Changing a minibinder against Immunity protein 53

The target was Immunity protein 53 from Pseudomonadota, possibly a single domain of it.

Target sequence: MNLVLENPEQVAWYTDMAATLRAMGVDPKDCNWYLSDIDANGTMPLPEEGDGWVTGDALAELLSKPIQFVWGVFSAFPPGVRVEVSRAPVADGNRNLWYPPEASPQLPGACFEVVCWDSSATLLIGISQEQAAEFLRAFPGATLLSSRWPKEA

Starting binder sequence: LREQVEAIIQQMQDFMAQNGPEAKLQFFIQHLQSYLQKLEEARARGASEKVIERLERIIYRNMEIVRRLLPILRAIARRRAAANQ

Here is the predicted structure of the unmutated complex.
């Protein structure tokens, strides 16, 4: 399932990653993470060229601080799992996230991906029905990404 | 690029001088200044073209966010001024 939580007036932050993961019932320590296309107001545990693997403990530590994300993709994997990344996931400019066909996680084998979009929207890609139900309870303003698709002419 | 960043920062500062502080604008002023400094430092140390292009792209995209945000804030400020007459 793919959900979006967005700022209807685009004047508030809807890219709170700690709150997003909590609402999904996800403890970041229970996953291994690939972070890509990050733009945030904090120091990332990543190489200067940008993208990389982050342990669940490192992500939990990062999210314990007052950090705001403008862009980013957070790809979740089972603990201790890494895959070869030939094409890093992209948030910034990736309009395919919003339009048919419905997006899957950009990294093969990811359990799900969370996308921070221009500081105004959070996209949940490939989440389970249980994660979606928990998220919708916490954020009733979230919607299916497919509900935004143009009506058929 | 530096000139475009300085111009949009001035617009945000002008808005807040006229309308009072705004947390999102304060964030983007600091955010753009930080990235501009990072870009200048990366150029000075001879960082790779990939690093330079990434920093420039981030700055450009952040300016686009501000360009969309300012008209929204100006419209809100106008409605508040009209309601107070």
């Amino acid at each position: 399932m793919n959900l979006v939580l967005e700022n209807p007036e685009q004047v508030a932050w809807y890219t709170d990653m700690a709150a997003t993961l909590r609402a999904m019932g996800v403890d970041p320590k229970d996953c291994n993470w690939y972070l890509s296309d990050i733009d945030a107001n904090g120091t990332m545990p990543l190489p200067e060229e940008g993208d990389g693997w982050v342990t669940g403990d490192a992500l939990a530590e990062l999210l314990s601080k007052p950090i705001q994300f403008v862009w980013g993709v957070f790809s979740a994997f089972p603990p201790g799992v890494r895959v070869e990344v030939s094409r890093a996931p992209v948030a910034d400019g990736n309009r395919n996230l919003w339009y048919p066909p419905e997006a899957s996680p950009q990294l093969p084998g990811a359990c799900f991906e969370v996308v921070c979009w221009d500081s105004s929207a959070t996209l949940l890609i490939g989440i389970s029905q249980e994660q979606a139900a928990e998220f919708l309870r916490a954020f009733p303003g979230a919607t299916l990404l497919s509900s935004r698709w143009p009506k058929e002419a | 690029l530096r000139e475009q960043v300085e111009a949009i920062i001035q617009q945000m500062q002008d808005f807040m001088a006229q309308n009072g502080p705004e947390a999102k604008l304060q964030f983007f002023i600091q955010h753009l200044q930080s990235y501009l400094q990072k870009l200048e430092e990366a150029r000075a140390r001879g960082a790779s073209e990939k690093v330079i292009e990434r920093l420039e792209r981030i700055i450009y995209r952040n300016m686009e966010i501000v360009r969309r945000l300012l008209p929204i804030l100006r419209a809100i400020a106008r409605r508040r001024a009209a309601a107070n007459q």

All structures and all shifts in binding described here were computed, and none was checked by experiment.

Trial 1. The binder changes Arg57→Glu, Ile58→Asn, Arg61→Asn and Arg68→Gln gave a large predicted loss against the parent sequence, at this point the starting design. In the third helix, Arg61 had formed a salt bridge with target Asp92, and Arg68 another with target Asp118. The variant could not be placed reliably on the target. Removing three positive charges and adding a negative one probably suited this acidic surface poorly, though no single change could be blamed.

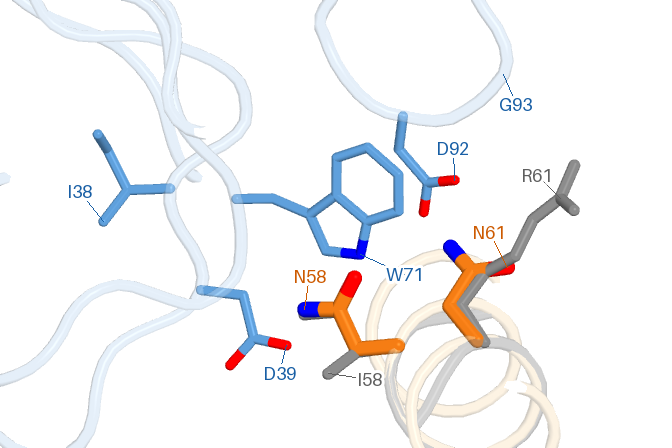
Arg61→Asn and Ile58→Asn overlaid on the parent pose near target Asp39 and Asp92, with old side chains gray, new ones orange and target residues blue. In every panel, a dashed line is a polar contact in that particular model; the text counts only contacts that most of the models share.

Trial 2. With Arg45→Lys, Ser48→Ile, Val51→Ile and Leu69→Phe, the binder was inferior by the score. Lys45, in the second helix, did not keep the arginine's salt bridge to target Glu48. Ile48, in the following loop, had no lasting contact, and Ile51 only grazed target Glu48, where valine had packed against both Glu48 and Glu49. Phe69 did reach target Val11, and binder Lys24 and Phe28 picked up contacts, but these apparently did not make up for the looser hold on the acidic loop.

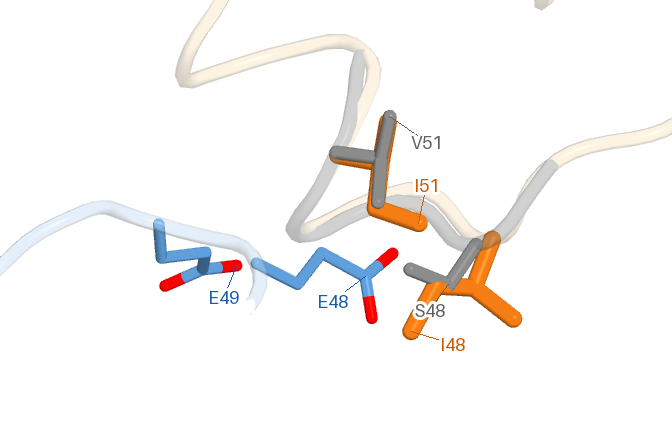
Val51→Ile and Ser48→Ile beside target Glu48 and Glu49, with the old binder overlaid on the new pose.

Trial 3. Arg45→Gln alone produced a predicted loss. The salt bridge to target Glu48 disappeared, as did binder Lys50's packing on target Glu49, Val51's packing on target Glu48 and Arg54's hydrogen bond to the backbone of target Ile38. Arg45 therefore seemed to anchor its neighbours too. Since lysine had also failed to hold the bridge, arginine's reach and broad guanidinium group may have mattered as well as its charge.

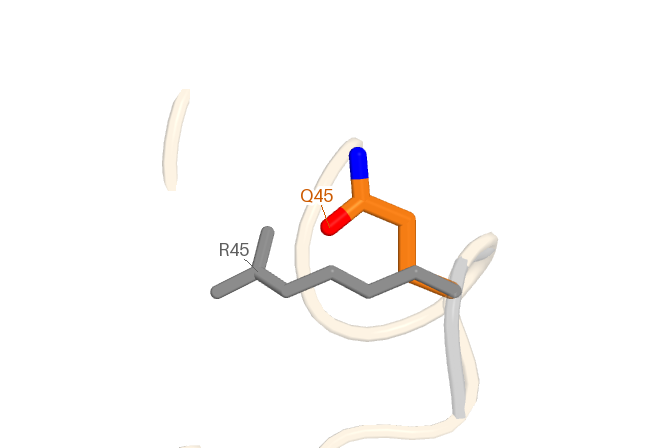
Arg45→Gln, with the old binder overlaid on the new pose and no target residue close enough to draw.

Trial 4. Combining Val51→Arg, Asn62→Val, Ile65→Tyr and Leu69→Met in the third helix left the binder far inferior by the score. No dependable complex emerged. Asn62 had hydrogen-bonded to target Asp39, which a valine side chain cannot do. Val51 and Ile65 had packed against target Glu48, Glu49 and Asp118, so their larger replacements may also have crowded the interface.

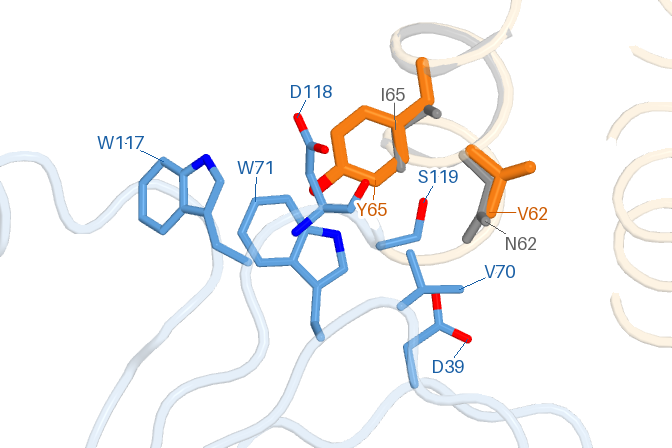
Ile65→Tyr and Asn62→Val overlaid on the parent pose near target Asp39, Trp71 and Asp118.

Trial 5. Lys24→Arg made essentially no predicted difference, and the parent sequence was kept. The lysine, early in the second helix, had only brushed target Gln10 and Ser119. Arginine packed on target Val11 and hydrogen-bonded to target Ser119. The contacts did not explain why this fuller engagement brought no benefit.

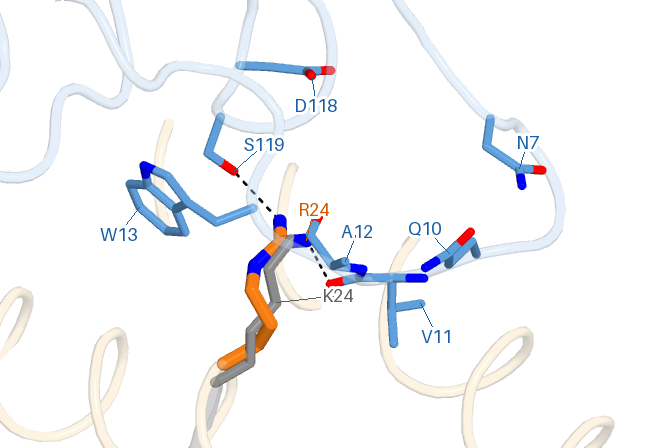
Lys24→Arg near target Gln10, Val11 and Ser119.

Trial 6. A large predicted loss followed Phe27→Leu, Tyr35→Phe, Arg45→Tyr and Arg54→Met. Phe27 had lain against target Trp13, Asn41, Gln68 and Val70, a patch that leucine would probably cover less fully. The other changes removed the groups that had bonded to target Asp39, Glu48 and the Ile38 backbone, respectively. The variant's position on the target was uncertain, and the costs could not be separated, although losing Arg45 alone had already hurt.

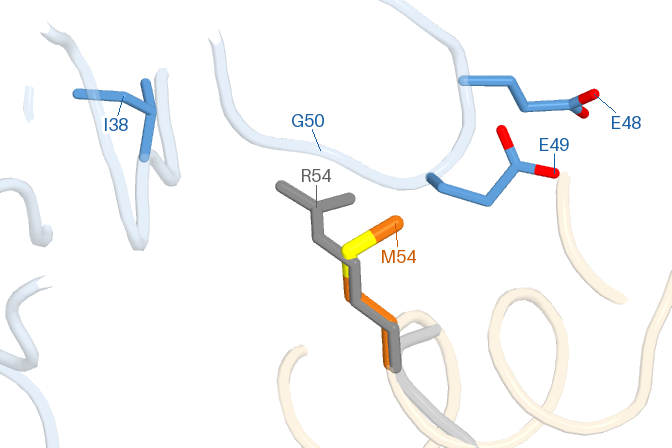
Arg54→Met overlaid on the parent pose near target Ile38, Glu49 and Gly50.

Trial 7. The single change Asn62→His was far inferior by the score. Asparagine had hydrogen-bonded to target Asp39 from the middle of the third helix, and with histidine there the binder no longer had a credible docking position. Histidine can also donate a hydrogen bond, so polarity alone was evidently not enough. The likely explanation was that the site needed the size and geometry of a small amide.

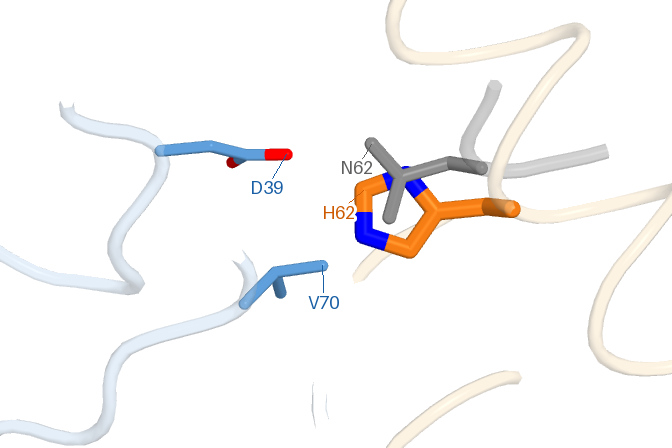
Asn62→His near target Asp39 and Val70.

Trial 8. His31→Gln, Tyr35→Asn, Ile58→Asn and Arg61→Lys together brought a large predicted loss. His31 and Tyr35 had both hydrogen-bonded to target Asp39, with His31 also resting on target Ala40 and Asn41, while Arg61 had paired with target Asp92. The replacements kept hydrogen-bonding ability or charge at those positions, yet no trustworthy complex was modelled. Exact length and shape may have counted for more than broad chemical similarity.

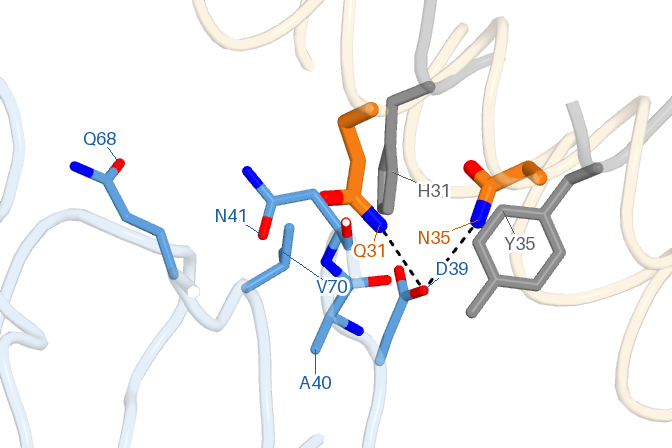
His31→Gln and Tyr35→Asn near target Asp39, Ala40 and Asn41.

Trial 9. Lys24→Val came out about level with the parent sequence by the score and was not adopted. Valine only skimmed target Val11, and farther away binder Lys50 and Val51 stopped packing on target Glu49. With lysine, arginine and valine all faring alike, position 24 appeared to contribute little in this background.

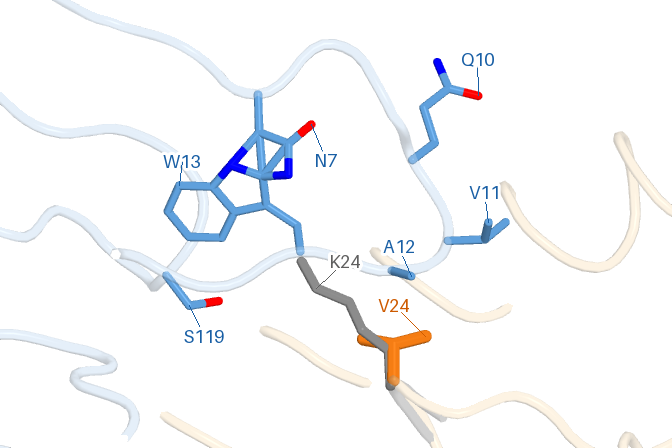
Lys24→Val near target Gln10, Val11 and Ser119.

Trial 10. The set Phe27→Tyr, Ile58→Arg, Arg68→Ile and Ile72→Phe was far inferior by the score. The binding mode became uncertain, leaving no new contacts to read. Tyr27 may have pushed a hydroxyl into the patch around target Trp13 and Val70, and Ile68 could not pair with target Asp118. Ile58 had only grazed target Asp39 and Ile72 had made no lasting contact, so the old interface said little about their replacements.

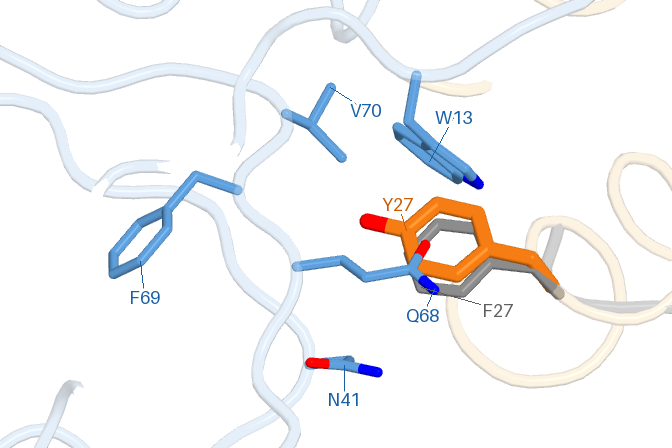
Phe27→Tyr overlaid on the parent pose near target Trp13, Asn41, Gln68 and Val70.

Trial 11. For Arg45→Glu, Ile65→Thr, Arg68→Gln and Leu69→Asp, the result was a large predicted loss. The partners of target Glu48 and Asp118 were removed, two carboxylates were added, and the isoleucine that had packed on target Asp118 became smaller and polar. Charge repulsion was a plausible reason why the variant found no convincing placement, particularly with Glu45 where arginine had faced target Glu48.

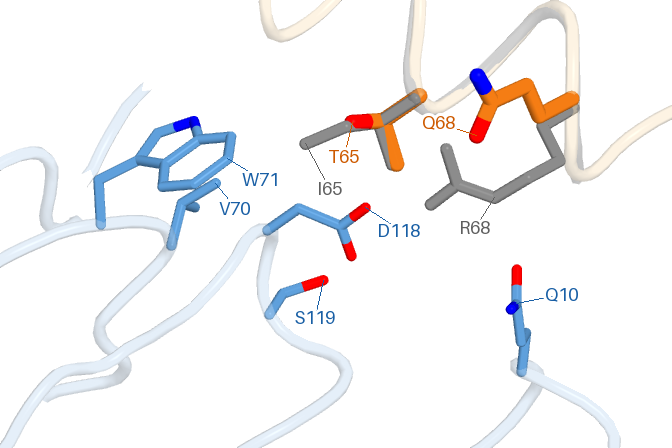
Ile65→Thr and Arg68→Gln overlaid on the parent pose near target Trp71, Asp118 and Ser119.

Trial 12. Phe27→Leu, Tyr35→Phe, Lys50→Gln and Arg68→Met made the binder far inferior by the score. The aromatic ring against target Trp13 and the hydroxyl bonded to target Asp39 were gone, along with positive charges near target Glu49 and Asp118. The complex could not be modelled with confidence. Leu27 and Phe35 had also appeared together in trial 6, which cast suspicion on the pair without isolating either.

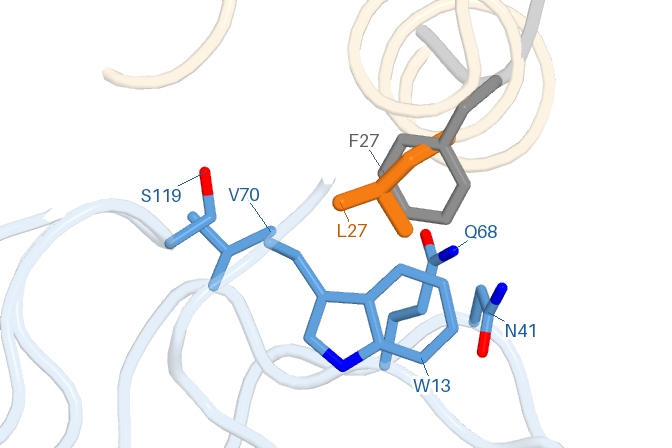
Phe27→Leu near target Trp13, Asn41, Gln68 and Val70.

Trial 13. Changing His31→Leu, Tyr35→Trp, Val51→Ala and Ile65→Tyr led to a large predicted loss. Leu31 could not replace the histidine's hydrogen bond to target Asp39, and Ala51 offered less surface to target Glu48 and Glu49. Trp35 and Tyr65 added bulk where the old residues had already met target Asp39 and Asp118. Any of these might have been why no reliable arrangement was found.

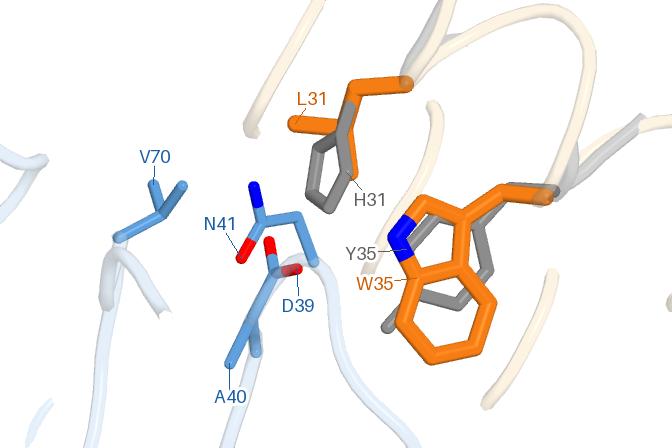
His31→Leu and Tyr35→Trp overlaid on the parent pose near target Asp39, Ala40 and Asn41.

Trial 14. Ile58→Lys gave a predicted gain and became the new parent sequence. Isoleucine had made only glancing contact with target Asp39, whereas lysine packed on it and formed a salt bridge with target Asp37. A flexible, positive side chain seemed to suit this cluster of carboxylates better than a hydrocarbon. Elsewhere, binder Leu73 came to rest on target Val11, while Lys50 left target Glu49 and Arg54 left target Ile38 and Gly50.

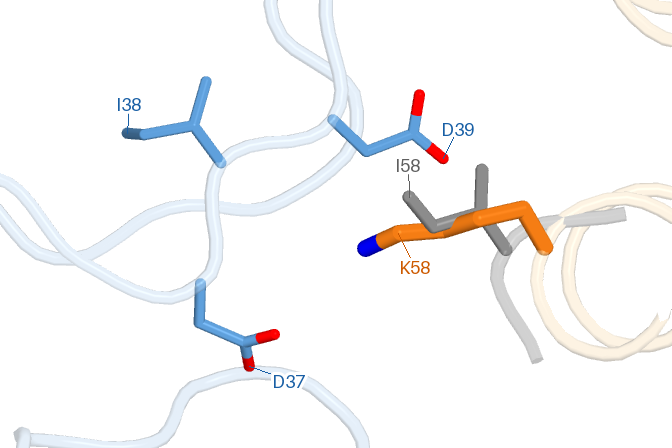
Ile58→Lys beside target Asp37, Ile38 and Asp39.

Trial 15. Against that parent sequence, Arg54→Ser, Leu55→Arg, Ile65→Val and Arg68→Leu were far inferior by the score. Arg54 had packed on target Glu49 and hydrogen-bonded to its backbone, Ile65 had lain against target Trp71 and Asp118, and Arg68 had paired with that aspartate. The variant had no well-defined position on the target. Shorter side chains probably weakened both ends of the helix's contact surface, and the arginine added at 55 did not rescue it.

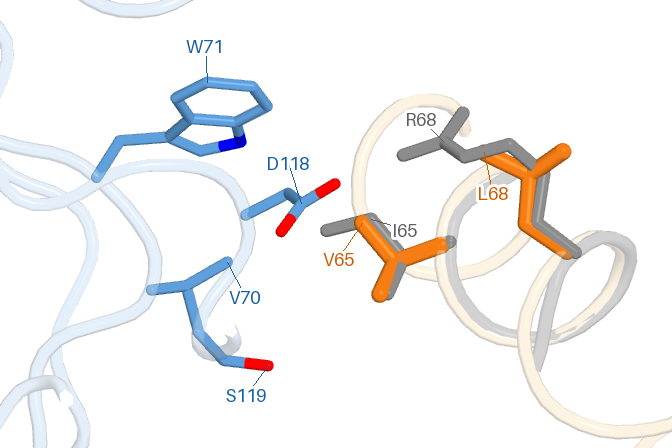
Ile65→Val and Arg68→Leu overlaid on the parent pose near target Trp71 and Asp118.

Trial 16. Glu22→His, Ser34→Thr, Tyr35→Leu and Arg68→Lys proved superior by the score, and all four were carried forward. Leu35 gave up the tyrosine's hydrogen bond to target Asp39, and Lys68 did not keep the salt bridge to target Asp118. His22, in a loop, only brushed target Val11, as glutamate had, and Thr34 made no lasting contact. Meanwhile binder His31 packed on target Asp39, Leu55 packed on target Glu49, and Lys58 hydrogen-bonded to the backbone of target Ile38 while losing its bridge to target Asp37. Better seating of these neighbours, or one less negative charge, may have helped, but no single change could be credited.

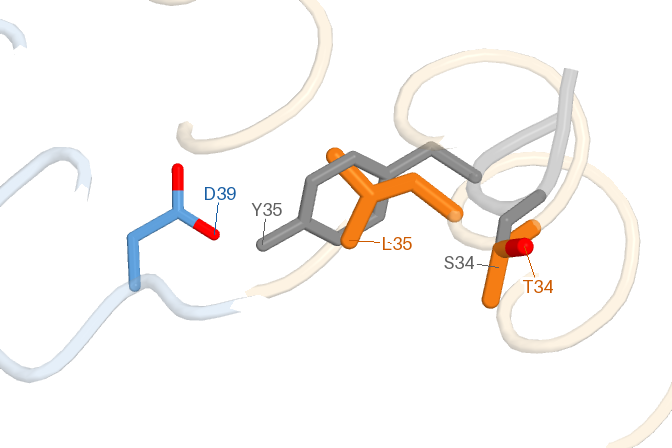
Tyr35→Leu and Ser34→Thr near target Asp39.

Trial 17. A predicted loss came from Lys58→Tyr. Tyrosine kept the hydrogen bond to the backbone of target Ile38 and packed on target Ile38 and Asp39, but it could not form the salt bridge that lysine had by now made with target Glu49. Binder Arg61 picked up target Asp37 and Trp71, while His31 lost its packing on target Asp39 and Leu55 its packing on target Glu49. Lysine's advantage over both isoleucine and tyrosine suggested that its charge mattered, although the arginine variant in trial 10 had fared badly with other changes present.

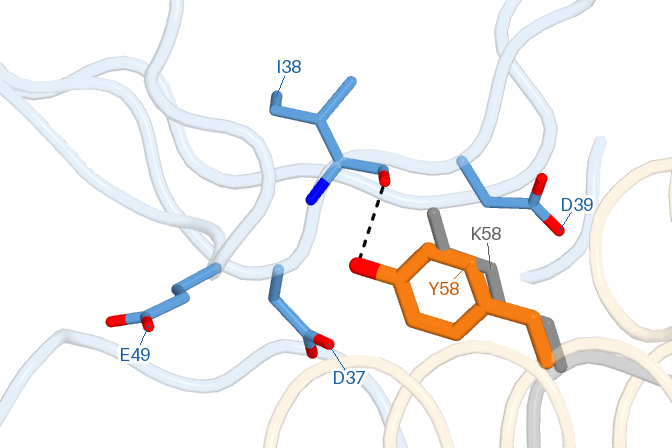
Lys58→Tyr near target Asp37, Ile38, Asp39 and Glu49.

Trial 18. With Phe28→Tyr, Arg54→Phe, Leu55→Met and Arg57→Val, the binder was far inferior by the score. Phe54 still packed on target Glu49 but lacked the arginine's hydrogen bond to that backbone and its salt bridge to target Asp51. Val57 lost the bridge to target Asp92, and Met55 only grazed target Glu48, where leucine had packed on Glu49. Tyr28 gained a hydrogen bond to target Ser119, while binder Lys24 lost its bonds to that serine and the backbone of target Ala12. The two missing arginines were a likely cause.

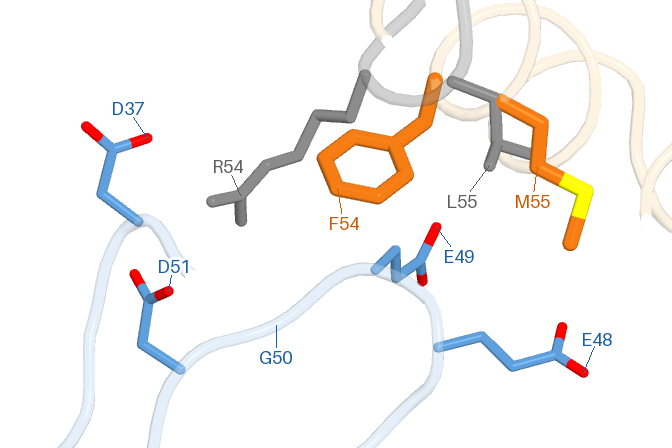
Arg54→Phe and Leu55→Met near target Glu48, Glu49 and Asp51.

Trial 19. Leu35→Ile, Lys50→Glu, Lys58→Tyr and Arg61→Glu resulted in a large predicted loss. Tyr58 had already been unfavorable alone, and Glu61 put a negative charge where arginine had paired with target Asp92. Leu35 and Lys50 had made little or no contact, though Glu50 made the binder more acidic still. The variant could not be docked convincingly, plausibly because of repulsion.

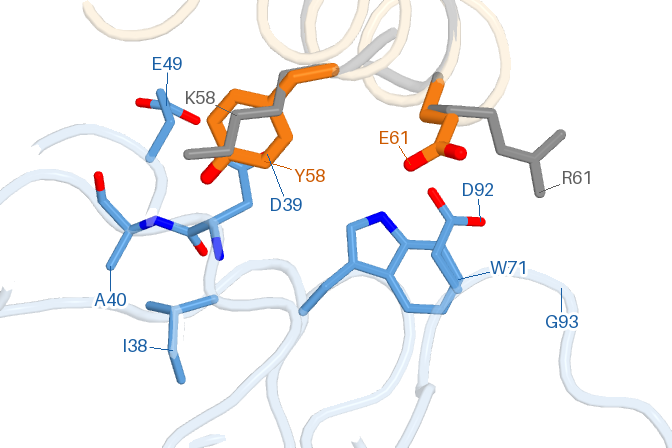
Lys58→Tyr and Arg61→Glu overlaid on the parent pose near target Asp39, Glu49 and Asp92.

The best design was the one from trial 16, carrying Glu22→His, Ser34→Thr, Tyr35→Leu, Ile58→Lys and Arg68→Lys. It showed a large predicted gain over the start, with a confidently modelled interface.

Final binder sequence: LREQVEAIIQQMQDFMAQNGPHAKLQFFIQHLQTLLQKLEEARARGASEKVIERLERKIYRNMEIVRKLLPILRAIARRRAAANQ

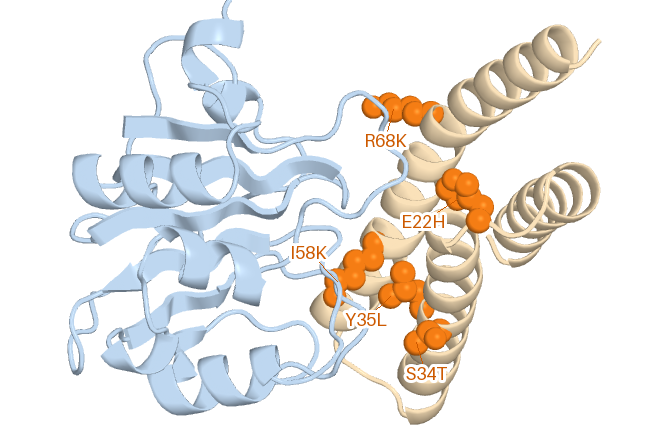
The whole final complex, with the target pale blue, the binder pale orange and the side chains that differ from the start as orange spheres.

The predictions favored long, positive binder side chains facing the target's acidic loops. Single changes supported Arg45 against target Glu48 and Lys58 beside target Asp39 and Glu49. Arg54, paired with target Asp51, and Arg57 and Arg61, paired with target Asp92, fitted the same pattern but were changed only in groups. Target Asp39 was also held by hydrogen bonds from binder His31 and Asn62, with the small amide at 62 strongly preferred to histidine.

The modelled packing favored an aromatic Phe27 against target Trp13, Asn41, Gln68 and Val70, although this was never tested alone. Aliphatic side chains supplied more: Val51 and Leu55 on the target's Glu48–Glu49 loop, Ile65 on target Trp71 and Asp118, and Leu73 on target Val11. Binder position 24 tolerated different residues in the starting design, and the best design did without the original hydrogen bond at 35 and salt bridge at 68.

The predictions argued against placing acidic residues on the binding face, trading the arginines or Lys58 for neutral side chains, and enlarging Asn62.